The site to be bound on the Streptococcus Veg protein poses a problem of mixed chemistry. Its strands and neighbouring loops place aliphatic and aromatic side chains among carboxylates, hydroxyls and backbone groups, so a binder has to cover the nonpolar surface while leaving the polar groups either solvated or paired. All structures and effects on binding described here come from computation rather than measurement, and they may be mistaken.

Target sequence: MSDAFSDVAKMKEIKEGIRTHEGHIVELTLENGRKREKNKQGRIIEVYQSLFIVEFEDPNNTYVESYTYSDILTEKILIHYLD

Starting minibinder, 94 residues: YSEEEKKRLLELFREGAKLKKKLSEGPSEETSKKFSKVAIEFANIIGENGPVKKSKILEALKEDEVKVIALMARALINIDPAQRKNVREILKGQ

The two are predicted to dock like this:
């Protein structure tokens, strides 16, 4: 099998993984920093064809972040499903 | 942000989503220029102290219209969580 088909399959898998985990807590690791601040947990609250939105909470406030599926494919973020 | 600014931001997001959809249907220099103007006006209203920095939106504009739309949605929801319903309607209806 060629690696080109693997990339298409990876994108489908990424989209399906996000879609099936809407409403679930996930762990995200950001690749922009060497520091370990990159691990944070949030709930996938909106899922769209090209992007998804994650809600993060700490004891004092709630905020959202937006990501594209390409961010996962290119490893700009790493996602770990906790459920 | 004032009610006027919030209203304008939502209008810009709606137009941006429509233009992004047109670009996904085929390249158009005219549509790309309109999208850039929408993104720049949105970024100017947001400023450097908003939930998404102006500079981040402008950087995304050089790369990917989808990322720009993602940042605009993030900004709208963080400014006013009630906007989540409008963002959903716009992105699912487009």
């Amino acid at each position: 099998m060629s690696d080109a088909f693997s990339d298409v399959a990876k994108m489908k898998e990424i989209k399906e993984g996000i879609r099936t985990h809407e409403g679930h807590i996930v762990e995200l690791t950001l690749e922009n920093g060497r520091k370990r601040e990159k691990n944070k947990q949030g709930r996938i609250i909106e899922v769209y064809q090209s992007l998804f939105i994650v809600e993060f909470e700490d004891p004092n406030n709630t905020y959202v972040e937006s990501y594209t599926y390409s961010d996962i494919l290119t490893e700009k973020i790493l996602i770990h499903y906790l459920d | 942000y004032s009610e006027e600014e919030k209203k304008r931001l939502l209008e810009l997001f709606r137009e941006g989503a429509k233009l992004k959809k047109k670009l996904s249907e085929g390249p158009s220099e005219e549509t790309s220029k309109k999208f850039s103007k929408v993104a720049i006006e949105f970024a100017n209203i947001i400023g450097e102290n908003g939930p998404v920095k102006k500079s981040k939106i402008l950087e995304a504009l050089k790369e990917d219209e989808v990322k720009v739309i993602a940042l605009m949605a993030r900004a709208l929801i963080n400014i006013d969580p009630a906007q989540r319903k409008n963002v959903r309607e716009i992105l699912k209806g487009q």

The starting design meets the target mainly through helices 4 and 5. On helix 4, binder V66, A70 and I77 rest against target S50, L51 and V64, respectively, while binder K67 and R74 form salt bridges with target D71 and E65. Hydrogen bonds involving backbone groups join binder A70 to target S66 and binder N78 to target V64. On helix 5, binder R84 and R88 pair with target E46, and binder L91 and K92 lie against target Y48. Each mutant is made from and compared with the working design, the best one up to that point.

## Mutant 1

E63→D + R88→D greatly reduces predicted binding and is not kept. In the working design, binder R88 forms a salt bridge with target E46, and binder E63, on helix 3, only grazes target K76. The mutant cannot be placed reliably on the target. An aspartate facing target E46 would plausibly turn attraction into repulsion, although the effects of the two edits are not separated.

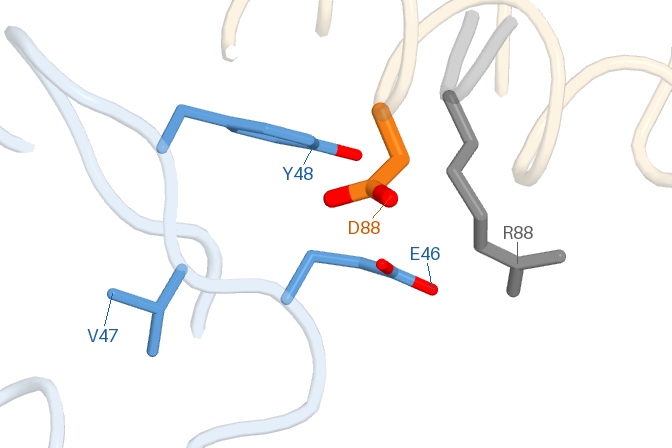
Binder R88→D with target E46, V47 and Y48, showing the old side chain in gray, the new one in orange and target residues in blue. Only one of the repeated predictions is pictured each time, with dashes for its possible hydrogen bonds; a bond that most other predictions lack is treated as absent in the text.

## Mutant 2

E63→D + R74→M is a far poorer predicted binder, so the starting design stays. Methionine cannot reproduce the salt bridge between binder R74 and target E65, and no dependable model of the complex emerges. Because the shortened acid at binder position 63 is shared with mutant 1, the loss cannot be assigned to position 74.

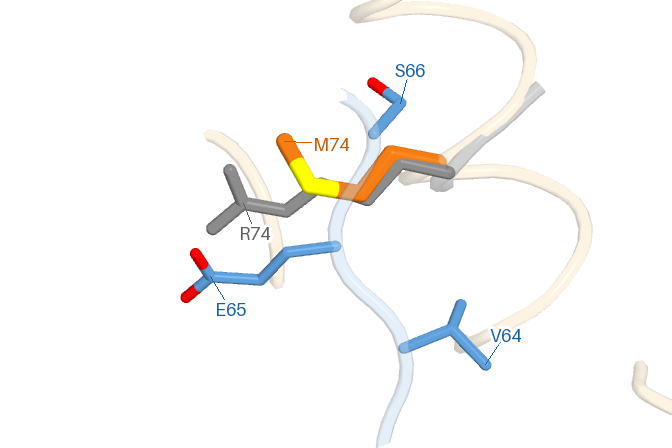
Binder R74→M beside target V64, E65 and S66.

## Mutant 3

With K22→E, predicted binding is essentially unchanged, and the edit is not retained. Neither lysine nor glutamate at this helix 1 position has a lasting contact with the target, which probably explains why a charge reversal is tolerated.

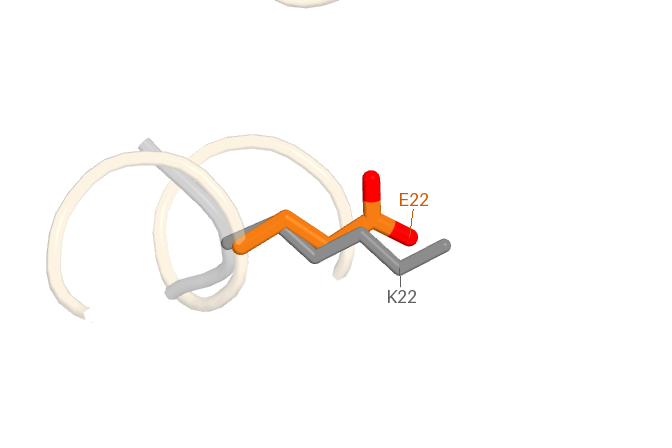
Binder K22→E, with no target residue near enough to draw.

## Mutant 4

K20→Q + I40→T + R74→Q greatly improves predicted binding and becomes the working design. Binder Q74 gives up the salt bridge to target E65 but still lies against that residue, and it adds a hydrogen bond to the backbone of target S66. Elsewhere, binder R88 gains contact with target Y48. The edit at binder position 20 removes a glancing contact with target S50, while position 40, on helix 2, stays out of the interface.

A neutral amide is well suited to pairing with the backbone of a strand, so Q74 offers a plausible explanation. Its contribution is not isolated from the other two edits, however.

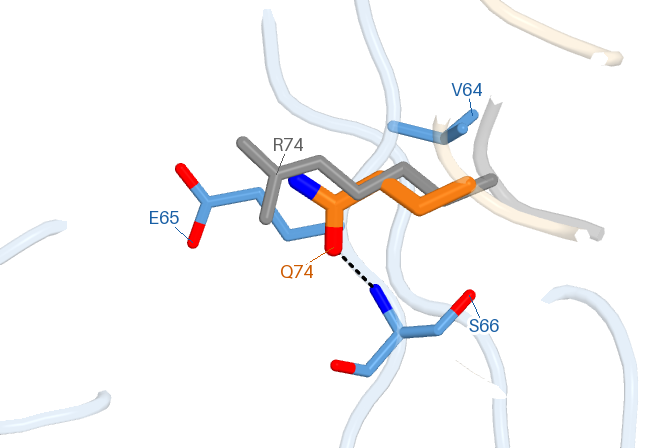
Binder R74→Q with target V64, E65 and S66.

## Mutant 5

K56→E + E65→P gives a better predicted binder, and both edits are carried forward. Binder positions 56 (helix 3) and 65 (helix 4) make no persistent target contact before or after, but binder E63 now forms a salt bridge with target K76. Proline is often accommodated at the start of a helix and might steady the turn beside E63. Any such effect is indirect, and either edit could be responsible.

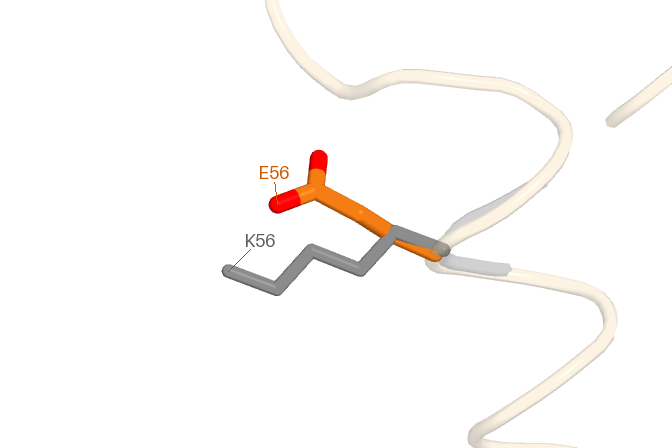
Binder K56→E, with no target residue in drawing range.

## Mutant 6

For I77→V + V87→N + R88→S, predicted binding is reduced, and the working design stands. The smaller binder V77 still touches target V64. Binder S88 exchanges the salt bridge to target E46 for a backbone hydrogen bond with target Y48. Binder N87 hydrogen-bonds to target E46 and rests on target Y48, which valine only brushed, and binder Q74 gains a hydrogen bond to target S66. These additions may fail to repay the lost charge pair or the trimmed nonpolar side chain.

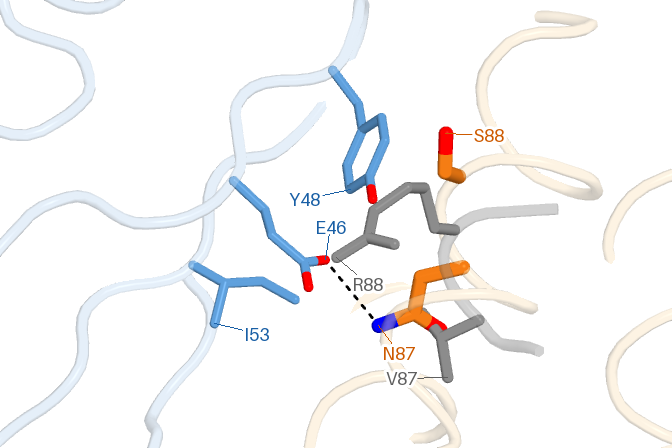
Binder R88→S and V87→N with target E46, Y48 and I53.

## Mutant 7

T40→R + Q83→F leaves predicted binding about the same and is not adopted. Neither binder position, on helices 2 and 5, engages the target with its old or new residue, so the added charge and aromatic ring appear to find no partner.

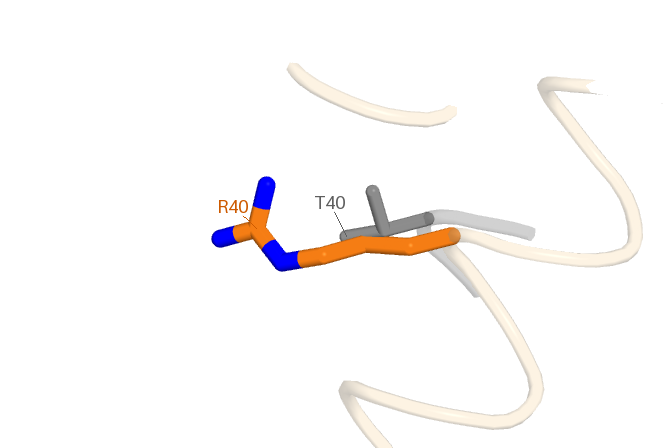
Binder T40→R, with no target residue close enough to show.

## Mutant 8

A73→I makes no appreciable difference to predicted binding, and alanine is retained. Binder A73, on helix 4, scarcely reaches target S66, whereas isoleucine settles against target L51 and I53. At the same time, binder A70 and L91 lose their contacts with target L51. The larger side chain seems to redistribute nonpolar packing without a net gain.

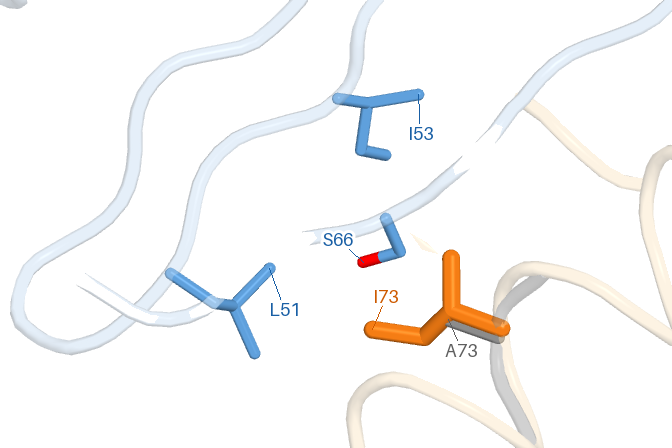
Binder A73→I near target L51, I53 and S66.

## Mutant 9

A73→R + I77→L + N78→R is a much poorer predicted binder and is discarded. The original binder residues provide a small side chain near target S66, nonpolar contact with target V64 and a hydrogen bond to the V64 backbone. The mutant has no well-defined bound position. Two long, charged side chains may be hard to accommodate against the strand, though the leucine could also contribute.

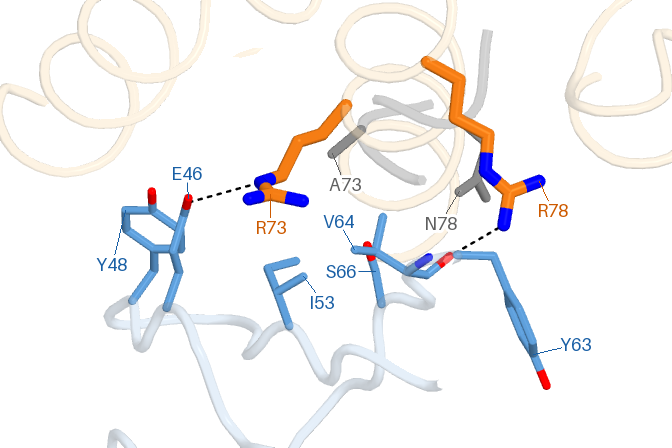
Binder A73→R and N78→R with target E46, Y48, I53, Y63, V64 and S66.

## Mutant 10

Y1→P improves predicted binding and joins the working design. This residue, in the binder's N-terminal loop, has no stable target contact as either tyrosine or proline. The one change at the interface is that binder R84 loses its hydrogen bond to the backbone of target I45. The contacts do not explain the improvement.

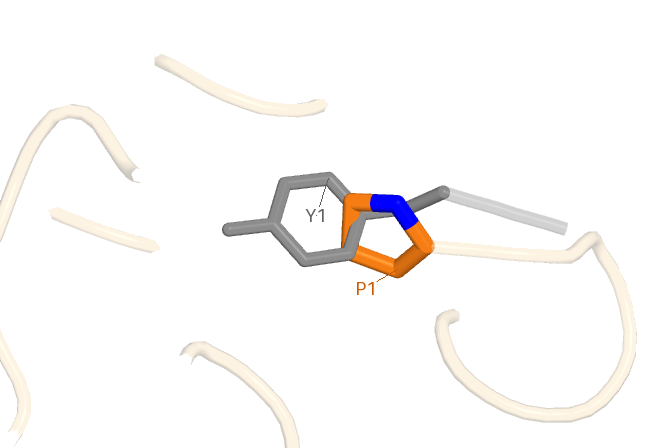
Binder Y1→P, with no target residue near enough to appear.

## Mutant 11

With D64→Q + Q74→Y + R84→F, predicted binding is sharply reduced, and none of the edits is kept. Binder D64 is a loop residue outside the interface, but binder Q74 bonds to the backbone of target S66, and binder R84 lies across target I45 and E46, pairing with the latter. The mutant complex is too uncertain to inspect. Phenylalanine cannot form the salt bridge, and tyrosine probably cannot match the geometry of the amide, so either could be costly.

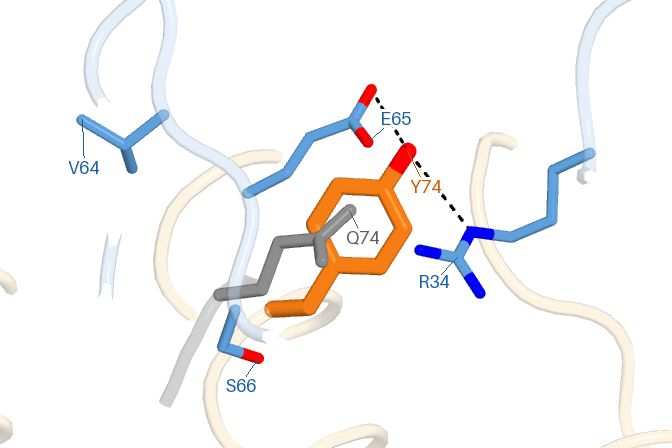
Binder Q74→Y with target R34, V64, E65 and S66.

## Mutant 12

I77→L + N78→Q + L91→I yields a far poorer predicted binder and is set aside. Each new binder residue keeps the old partners: L77 touches target V64, Q78 bonds to its backbone, and I91 meets target Y48 and L51. Packing is lost elsewhere, between binder K67 and target D71 and between binder R84 and target E46. Altered branching and length may shift how the helices sit, although the contacts account only partly for so large a loss.

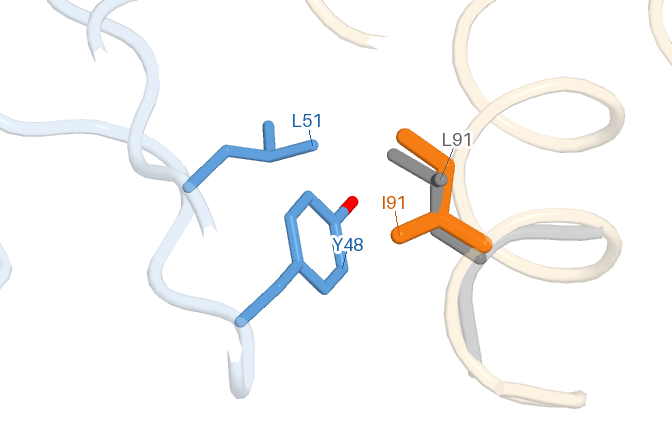
Binder L91→I beside target Y48 and L51.

## Mutant 13

E63→Y + A73→R strongly reduces predicted binding, leaving the working design in place. Tyrosine removes the charge with which binder E63 pairs with target K76, and arginine adds bulk and charge where binder A73 just reaches target S66. No trustworthy bound arrangement is found. A73→R also occurs in mutant 9, which casts suspicion on it, but it is accompanied by other edits in both cases.

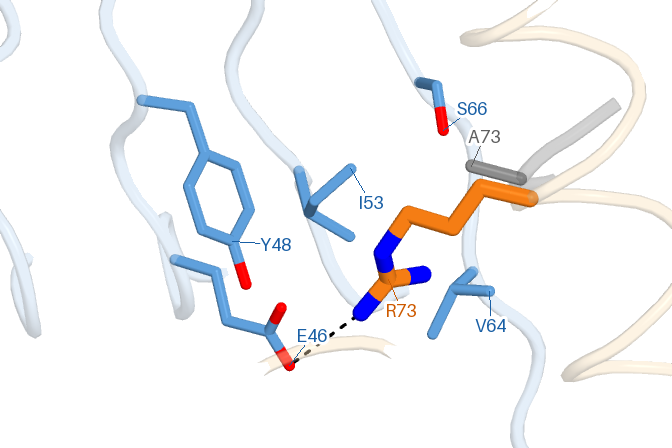
Binder A73→R with target E46, Y48, I53, V64 and S66.

## Mutant 14

After L91→F, predicted binding is effectively unchanged, and leucine stays. Both side chains at this binder position cover target Y48 and L51. Binder R84 regains its hydrogen bond to the backbone of target I45, while binder K67 loses packing against target D71. The nonpolar patch apparently accepts a ring without rewarding it.

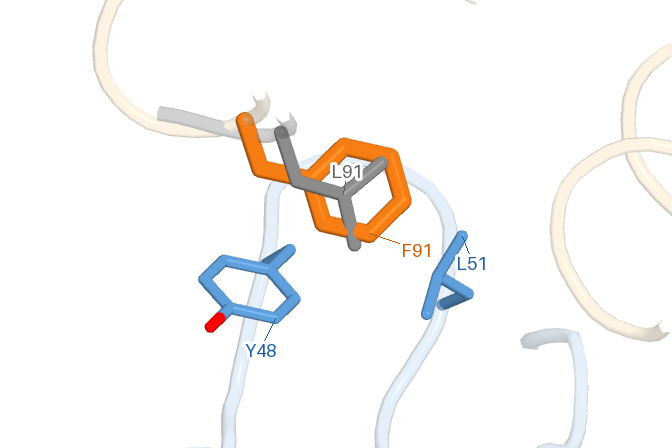
Binder L91→F with target Y48 and L51.

## Mutant 15

K22→E + E59→K is about as good a predicted binder as the working design and is not taken forward. These binder positions, on helices 1 and 3, lack sustained target contacts with either charge. As in mutant 3, reversing charges outside the interface seems to matter little here.

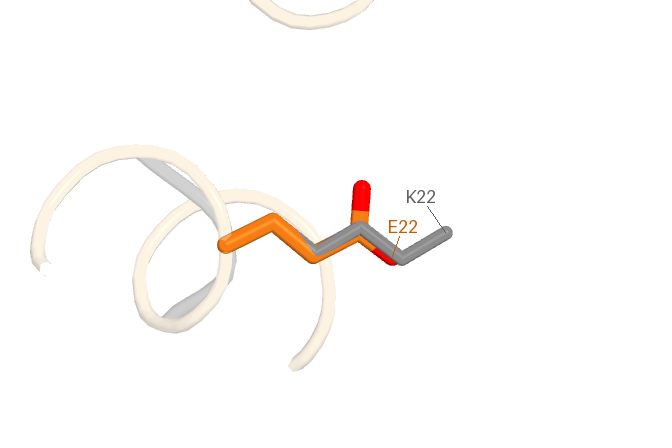
Binder K22→E, with no target residue close enough to include.

## Mutant 16

A70→V + R84→L reduces predicted binding by a wide margin and is dropped. Binder A70 fits against target L51 and S66 and makes a backbone hydrogen bond with S66, while binder R84 pairs with target E46. The mutant's placement is unresolved. A branched side chain might push helix 4 away from the strand, and leucine cannot supply the salt bridge; either or both may matter.

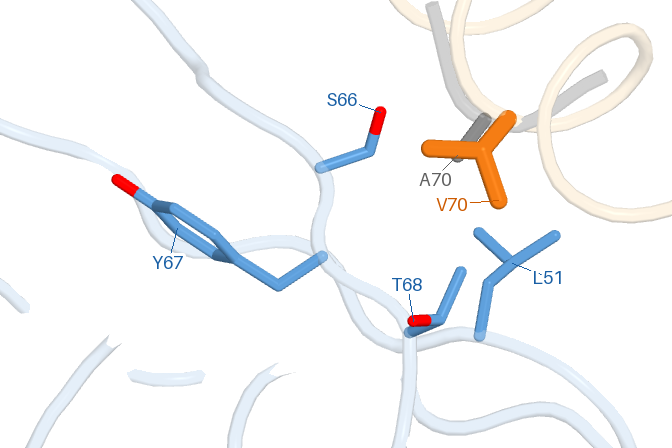
Binder A70→V with target L51, S66, Y67 and T68.

## Mutant 17

A70→T + N78→D produces a much poorer predicted binder and is not kept. No reliable complex is obtained, so any explanation rests on the old contacts. Threonine may crowd the close approach of binder A70 to target L51 and S66. Aspartate, unlike binder N78, cannot donate a side-chain hydrogen bond, which may break the link to the backbone of target V64.

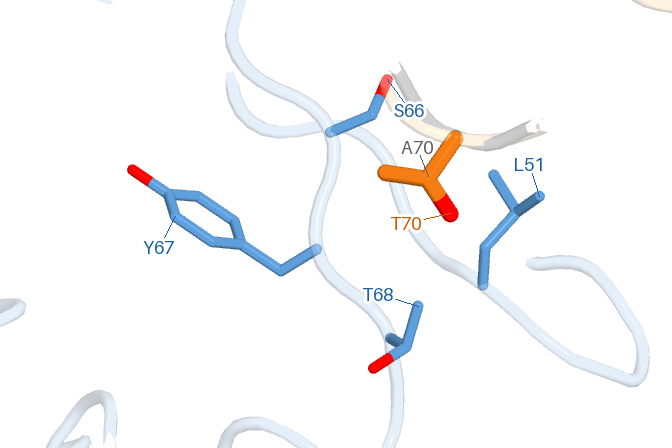
Binder A70→T, laid onto the pose of the working design, with target L51, S66, Y67 and T68.

## The final design

The best design overall is mutant 10, a far better predicted binder than the starting design, with a confidently modelled interface. Relative to the start, it carries Y1→P + K20→Q + I40→T + K56→E + E65→P + R74→Q.

Final sequence: PSEEEKKRLLELFREGAKLQKKLSEGPSEETSKKFSKVATEFANIIGENGPVKKSEILEALKEDPVKVIALMAQALINIDPAQRKNVREILKGQ

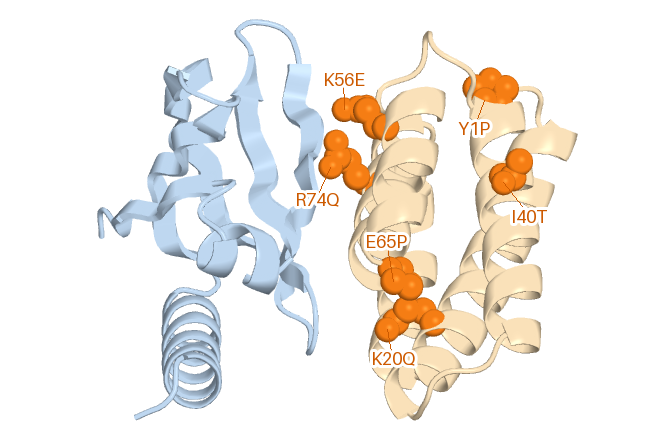
The whole final complex, with the target in pale blue, the binder in pale orange and the side chains that differ from the start as orange spheres.

## What the predictions favor

The predictions favor a helix lying close along the target strand around V64 to S66, with a small residue at binder position 70 and amides, Q74 and N78, that pair with the target backbone. Nonpolar cover comes from binder V66 on target S50 and T68, binder I77 on target V64, and leucine or phenylalanine at binder position 91 on target Y48 and L51, with binder K92 also against Y48. Complementary charges complete the interface: binder R84 and R88 for target E46, binder K67 for target D71, and binder E63 for target K76. Edits away from the interface can also improve predicted binding, as P1 shows, though several have no evident effect.

The predictions disfavor mutants that remove either arginine facing target E46, branch binder position 70, place arginine at 73, or replace binder E63, I77 or N78. These cautions come from combined edits, so the individual costs remain inferences. Even conservative edits can together greatly reduce predicted binding, which suggests that this surface needs side chains matched in length and shape as well as in chemistry.